Side-chain swaps in a minibinder against a bacterial core-binding domain

The target is a bacterial core-binding (CB) domain-containing protein.

Target sequence: MSPTELERYHRLYELHLTNLTLQGKRPATIDAYSRAVRRISEFFDRSPDTLSTTDLKNFFASLISTHSWSTVKLDRSGLQFFYCHTLNY

Starting binder: SEEEEEDAEIARRFARFLLRALDDPSASKRETLRDFESAMRELERQGRLSPRLRDALEALRGIFEMLPGLDQ

Folding the sequences together gives this model.
């Protein structure tokens, strides 16, 4: 990840945490939704705002085969929160 | 367990159904979701839709619904 992309990623990640707090999410939920963003970013070595529909499809296909359904459910919820509330998609 | 393995296989079949629809430019999102939901209701009628499997299938549906918003 380039230095410019990394700076943008850290800013978006901090906004994600702020948005979770402002919506009154409990600490365990904040932790799980935060882990979701970190997991997808590490999977691609990219900031999640740069990912396409195909990238997300591939991520979830991999996650389904390598993690529990509880993790898949939490990651989907955390990423939906991120895209809806931080990226305004 | 045999139950967990069956649930995983069912979930993979549903995931493949959605993935095929995403790759098909002629596929209707609304019809795909309708067929997905009908298959879920059939599993429920057969007593094969455990709470854990329901959560997995609803997560898959949510993923599919979320993805078109990212193709803008």
């Amino acid at each position: 990840m380039s230095p410019t992309e990394l700076e943008r990623y850290h800013r978006l990640y901090e906004l994600h945490l702020t948005n979770l707090t402002l919506q009154g999410k409990r600490p365990a939920t904040i932790d799980a939704y935060s882990r979701a963003v970190r997991r997808i970013s590490e999977f691609f070595d990219r900031s999640p705002d740069t990912l396409s529909t195909t990238d997300l499809k591939n991520f979830f296909a991999s996650l389904i085969s390598t993690h529990s359904w509880s993790t898949v459910k939490l990651d989907r919820s955390g990423l939906q929160f991120f895209y809806c509330h931080t990226l305004n998609y | 367990s045999e139950e967990e393995e069956e649930d995983a296989e069912i979930a993979r079949r549903f995931a493949r159904f959605l993935l095929r629809a995403l790759d098909d430019p002629s596929a209707s999102k609304r019809e795909t979701l309708r067929d997905f939901e009908s298959a879920m209701r059939e599993l429920e009628r057969q007593g094969r839709l455990s709470p854990r499997l329901r959560d997995a299938l609803e997560a898959l549906r949510g993923i599919f619904e979320m993805l078109p918003g990212l193709d803008q």

Every structure here is a computer model, and every binding outcome is a prediction drawn from such models, not a measurement.

1. The Asp23Ala variant shows reduced predicted binding. In the starting design, Asp23 on the binder's first helix forms a salt bridge with target Lys57. Alanine has no charge to offer, and the model no longer places the binder reliably. I infer that this charge pair matters, and the starting design remains the running best.

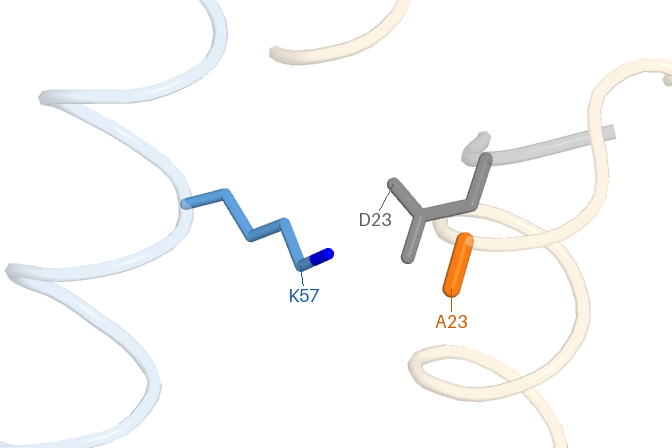
Asp23Ala beside target Lys57, with the old side chain gray, the new one orange and target residues blue, as in all the close-ups. Only one of the repeated predictions is pictured each time, with dashes for its possible hydrogen bonds; the text goes by what most predictions agree on, which may be fewer bonds.

2. With Leu19Phe + Asp71Gln, predicted binding is enhanced. Leu19, in helix 1, touches only target Lys57, while the larger phenylalanine also reaches target Ala61 and Ile64. In the binder's tail, Asp71 gives up its hydrogen bond to target Thr53, and glutamine finds no lasting partner. Wider nonpolar contact is a plausible explanation, but we cannot separate the two swaps. Both enter the running best.

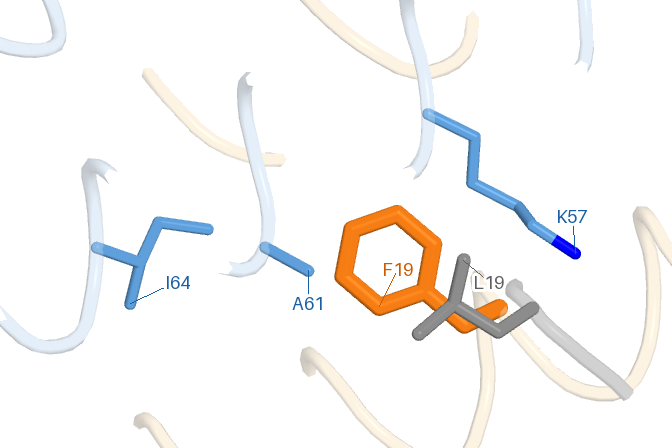
Leu19Phe with target Lys57, Ala61 and Ile64.

3. The way I see it, Leu60Tyr is a large predicted loss. Binder Leu60, in helix 3, rests against target Trp69. With tyrosine there is no trustworthy bound arrangement to inspect. Perhaps a rigid ring with a polar tip fits poorly in a space that suits leucine.

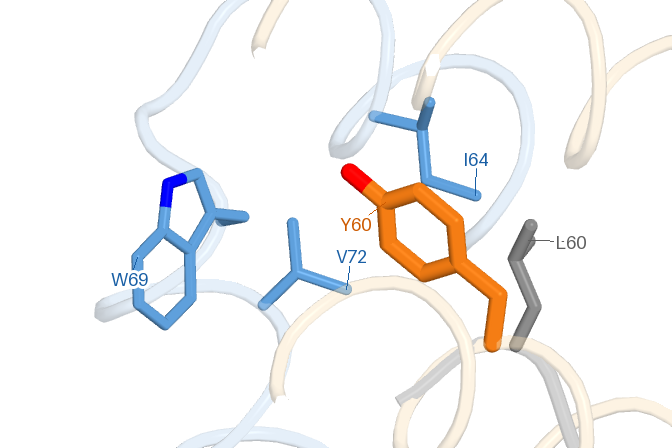
Leu60Tyr with target Ile64, Trp69 and Val72.

4. After Leu22Met + Ile63Ala, predicted binding deteriorates sharply. Leu22 in helix 1 leans on target Lys57, and Ile63 in helix 3 lies against target Phe60 and Arg76. The double variant has no dependable docking position. Cutting isoleucine down to alanine could leave a hollow, but the flexible methionine may share the blame.

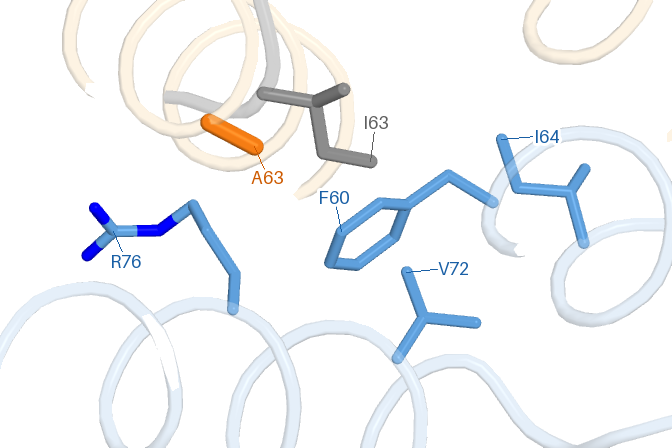
Ile63Ala with target Phe60, Ile64, Val72 and Arg76.

5. The predicted consequence of Ala56Trp + Met66Asp is greatly weakened binding. Both sit in helix 3, where Ala56 meets target Trp69 and Met66 meets target Leu79, Gln80 and Tyr83. Afterward, the modelled placement is uncertain. Tryptophan may crowd its neighbor, and aspartate brings charge to a largely nonpolar patch. Either could be responsible.

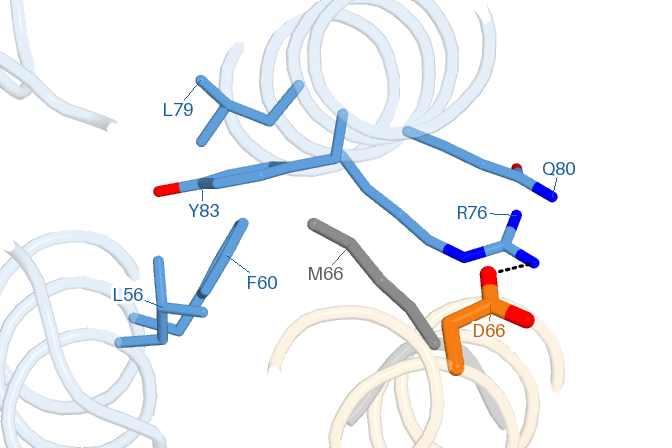
Met66Asp with target Leu56, Phe60, Arg76, Leu79, Gln80 and Tyr83.

6. The Asp23Pro variant shows greatly reduced predicted binding. Again we remove the acid that pairs with target Lys57, and again no convincing complex emerges. Proline also lacks the backbone NH that helical hydrogen bonding needs, so it may disturb helix 1 as well.

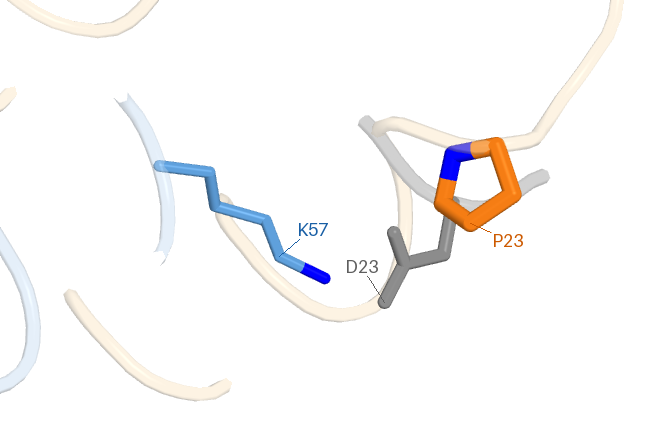
Asp23Pro with target Lys57.

7. With Ala11Val, predicted binding is preserved. This helix 1 position touches target Trp69 before and after, so the extra carbons find no new partner. Elsewhere, binder Gln71 picks up a hydrogen bond to target Thr53, without evident benefit. The running best keeps alanine.

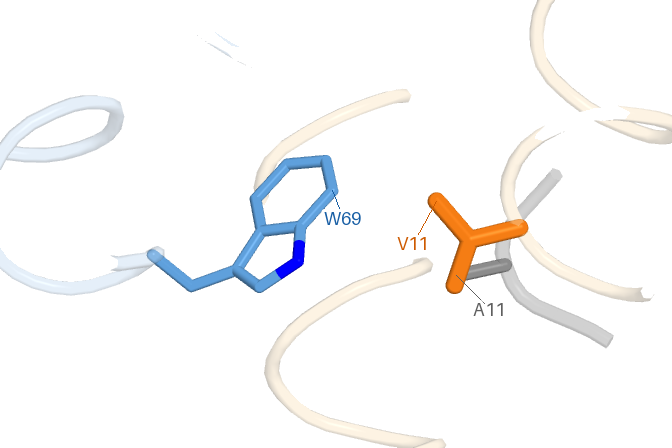
Ala11Val with target Trp69.

8. I read Leu60Phe as a loss for predicted binding. The ring trades leucine's contact with target Trp69 for target Ile64 and Val72. Binder Phe19 now reaches target Phe60 and binder Arg52 meets target Trp69, but binder Met66 loses target Leu79. The interface seems to rearrange around the ring, and the new contacts do not compensate.

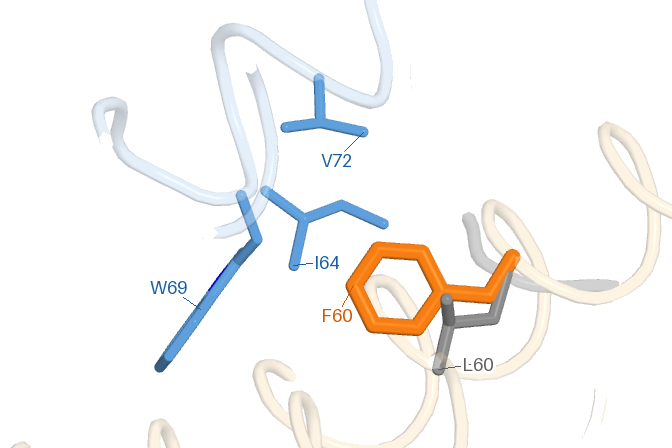
Leu60Phe with target Ile64, Trp69 and Val72.

9. After Ala59Thr, predicted binding improves greatly. Alanine at this helix 3 position touches only target Lys73. Threonine keeps that contact and adds target Trp69 and Val72. Its short, branched side chain appears to fill the space among the three. Thr59 joins the running best.

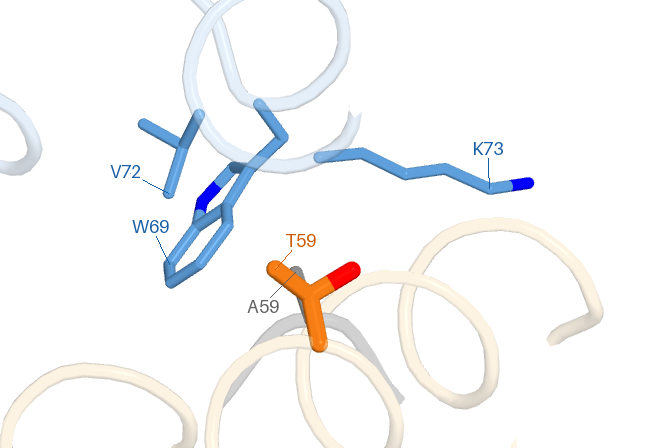
Ala59Thr with target Trp69, Val72 and Lys73.

10. Leu60Met results in much weaker predicted binding. Methionine touches target Trp69 just as leucine does, so the contacts don't explain the drop. With both aromatic replacements also falling short, I suspect that leucine's particular branched shape matters here, beyond simply being hydrophobic.

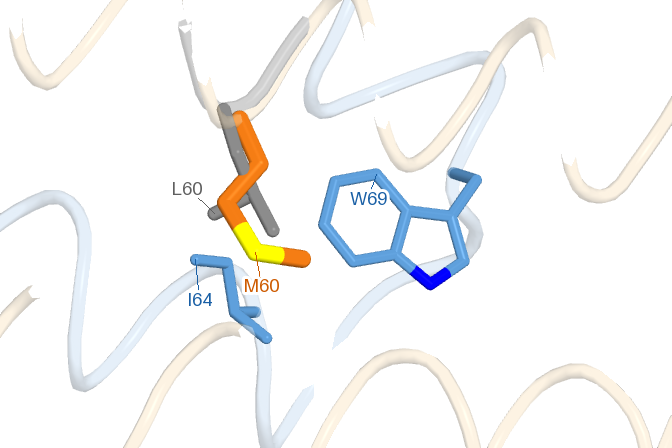
Leu60Met with target Ile64 and Trp69.

11. The Ala56Gly variant shows reduced predicted binding. Alanine's methyl group sits against target Trp69, whereas glycine hardly reaches it. Glycine also makes a helix more flexible, so we may be paying twice, in lost contact and in a less settled helix 3.

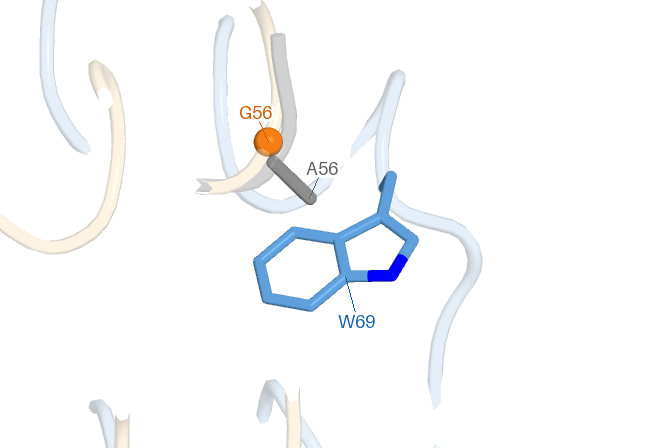
Ala56Gly with target Trp69.

12. With Thr59Ser, predicted binding is sharply diminished. Serine retains target Lys73 but loses target Trp69 and Val72, and binder Met66 slips off target Leu79. Notice that serine keeps the hydroxyl and lacks only a methyl group. Together with the alanine result, this suggests that threonine's advantage comes from the space its methyl fills.

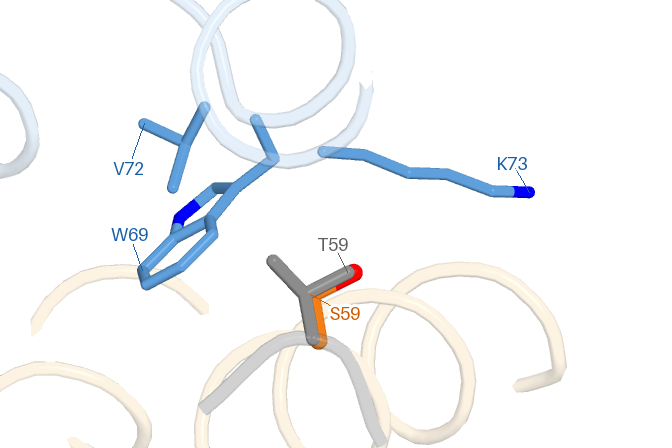
Thr59Ser with target Trp69, Val72 and Lys73.

13. To my eye, Asp23Met is a major loss for predicted binding. Methionine still lies against target Lys57, but it cannot form aspartate's salt bridge. Alanine, proline and methionine differ widely in shape, yet all do worse, which points to the negative charge as the important feature.

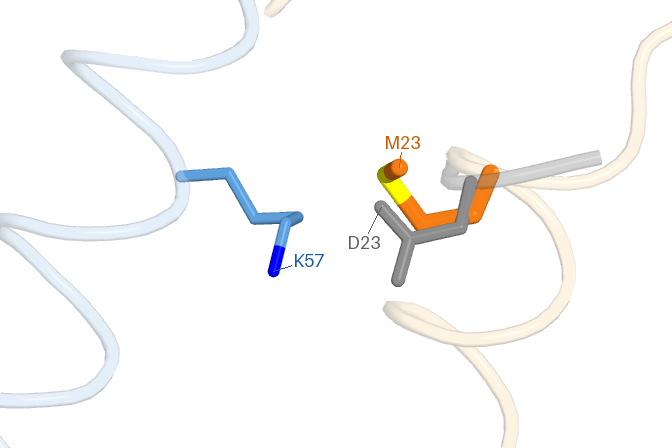
Asp23Met with target Lys57.

14. After Gly62Tyr, predicted binding deteriorates. Glycine in helix 3 only grazes target Arg76, while tyrosine settles against it. Binder Met66 also gains target Arg76 but loses target Leu79. An aromatic ring often suits arginine, but here the bulk may pull methionine away from a more useful nonpolar contact.

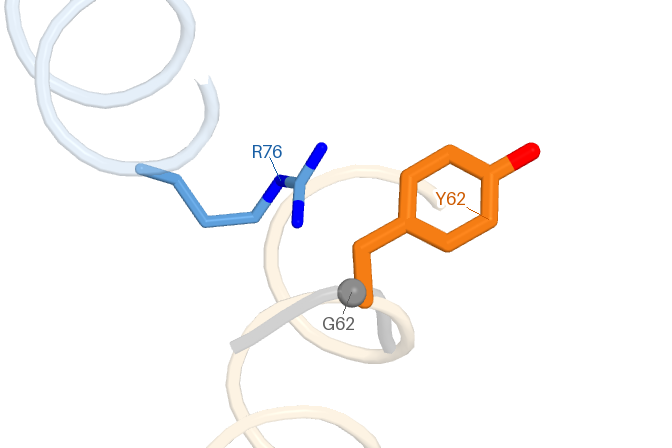
Gly62Tyr with target Arg76.

15. The predicted consequence of Asp55Ser is preserved binding. Both side chains make only glancing contact with target Lys73, so in this background the helix 3 acid seems to contribute little. Aspartate stays in the running best.

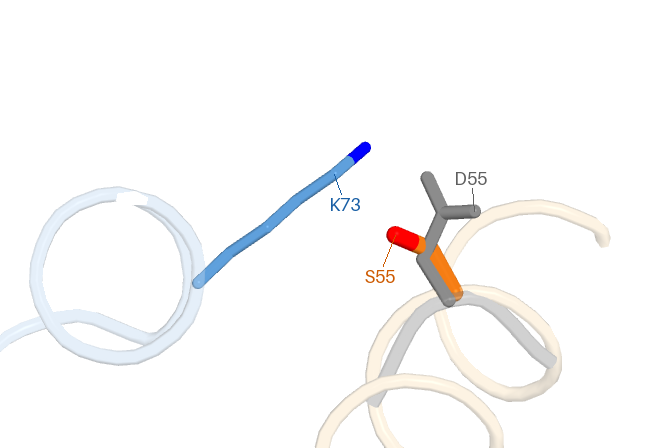
Asp55Ser with target Lys73.

16. The Ala56Gly + Met66Trp variant shows reduced predicted binding. Glycine again nearly loses touch with target Trp69. Tryptophan keeps methionine's contacts with target Phe60, Leu79, Gln80 and Tyr83 and adds target Leu56. Meanwhile, binder Leu60 gains target Ile64, and binder Thr59 loses target Trp69. Since Ala56Gly is harmful alone, we can say only that tryptophan does not rescue it.

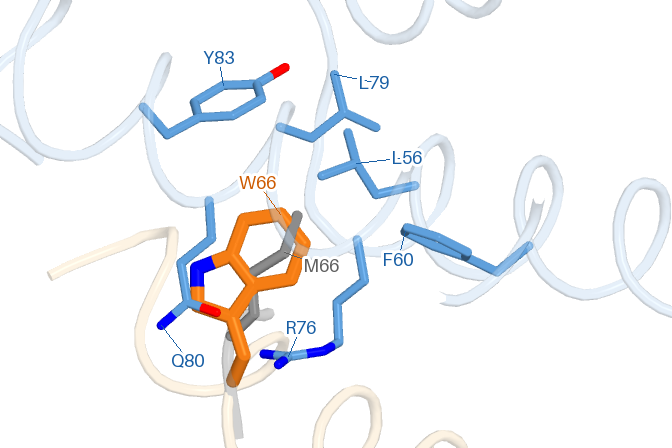
Met66Trp with target Leu56, Phe60, Arg76, Leu79, Gln80 and Tyr83.

17. With Leu67Glu, predicted binding is greatly diminished. Leu67, in the loop after helix 3, nestles against target Leu56 and Lys57. Glutamate leaves both and just brushes target Thr53. Binder Pro68 gains target Ser52, Thr53 and Leu56, while binder Thr59 loses target Trp69. Despite the nearby lysine, this spot apparently needs a hydrophobic side chain.

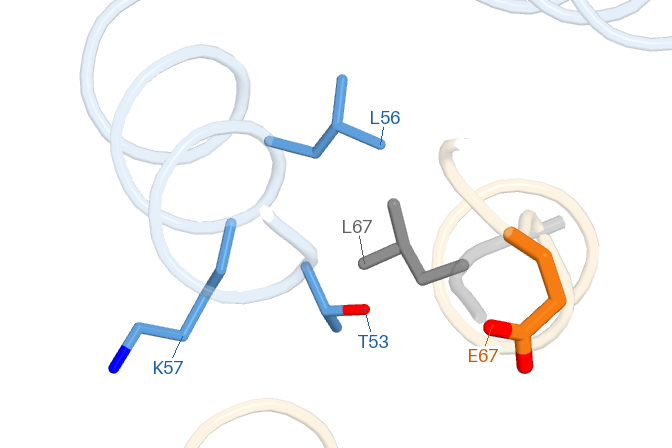
Leu67Glu with target Thr53, Leu56 and Lys57.

18. As I see it, Ile63Tyr is a severe loss for predicted binding. Isoleucine fits against target Phe60 and Arg76, but with tyrosine the model cannot settle on a reliable complex. The ring may be too large for this site. The earlier alanine variant also fared badly, though it carried a second swap.

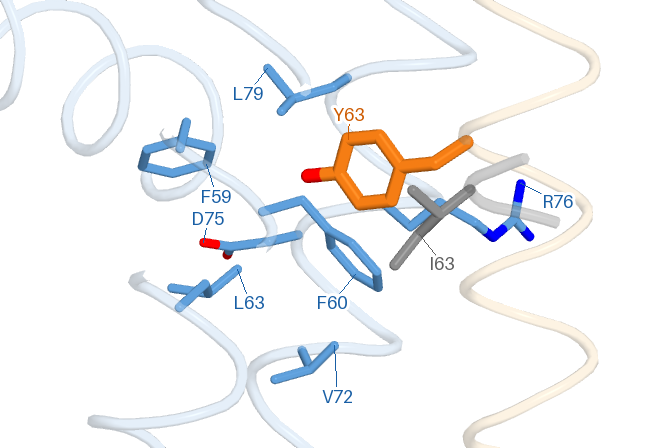
Ile63Tyr with target Phe59, Phe60, Leu63, Val72, Asp75, Arg76 and Leu79.

19. After Ala15Gln, predicted binding improves. Alanine in helix 1 has no lasting contact with the target, whereas the longer glutamine reaches target Ile64, which binder Phe19 now relinquishes. Glutamine's methylene groups may cover that isoleucine well, though an exchange of contacts only partly explains the gain. Gln15 enters the running best.

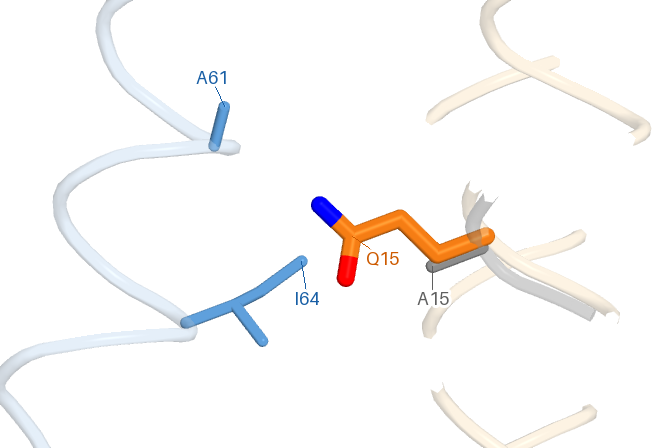
Ala15Gln with target Ala61 and Ile64.

That last variant is the best overall, carrying Ala15Gln + Leu19Phe + Ala59Thr + Asp71Gln. Its predicted binding is far better than the starting design's, and its interface is modelled with confidence.

Final binder: SEEEEEDAEIARRFQRFLFRALDDPSASKRETLRDFESAMRELERQGRLSPRLRDALETLRGIFEMLPGLQQ

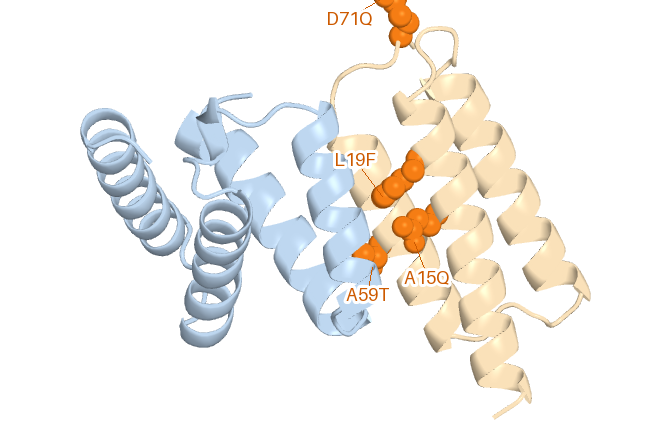
The whole final complex, with the target pale blue, the binder pale orange and the side chains that differ from the start as orange spheres.

So what does this target want? The predictions favor closely fitted, mostly nonpolar side chains along the binder's helix 3 and the following loop. Around target Trp69, that means alanine at binder position 56, leucine at 60 and threonine at 59, which also reaches target Val72 and Lys73. Binder Ile63 and Met66 cover target Phe60 and its neighbors, and binder Leu67 covers target Leu56 and Lys57.

On helix 1, the predictions favor an acid at position 23 to pair with target Lys57, flanked by binder Leu22 and Phe19, with Gln15 reaching target Ile64. The final model also shows a salt bridge from binder Asp55 to target Lys73, although serine did about as well there earlier, and a backbone hydrogen bond from binder Pro68 to target Thr53.

The predictions argue against removing the charge at binder position 23, shrinking 56 or 59, putting aromatic rings at 60, 62 or 63, and placing glutamate at 67. Even methionine is a poor substitute for Leu60. On this surface, they favor the right shape over added bulk.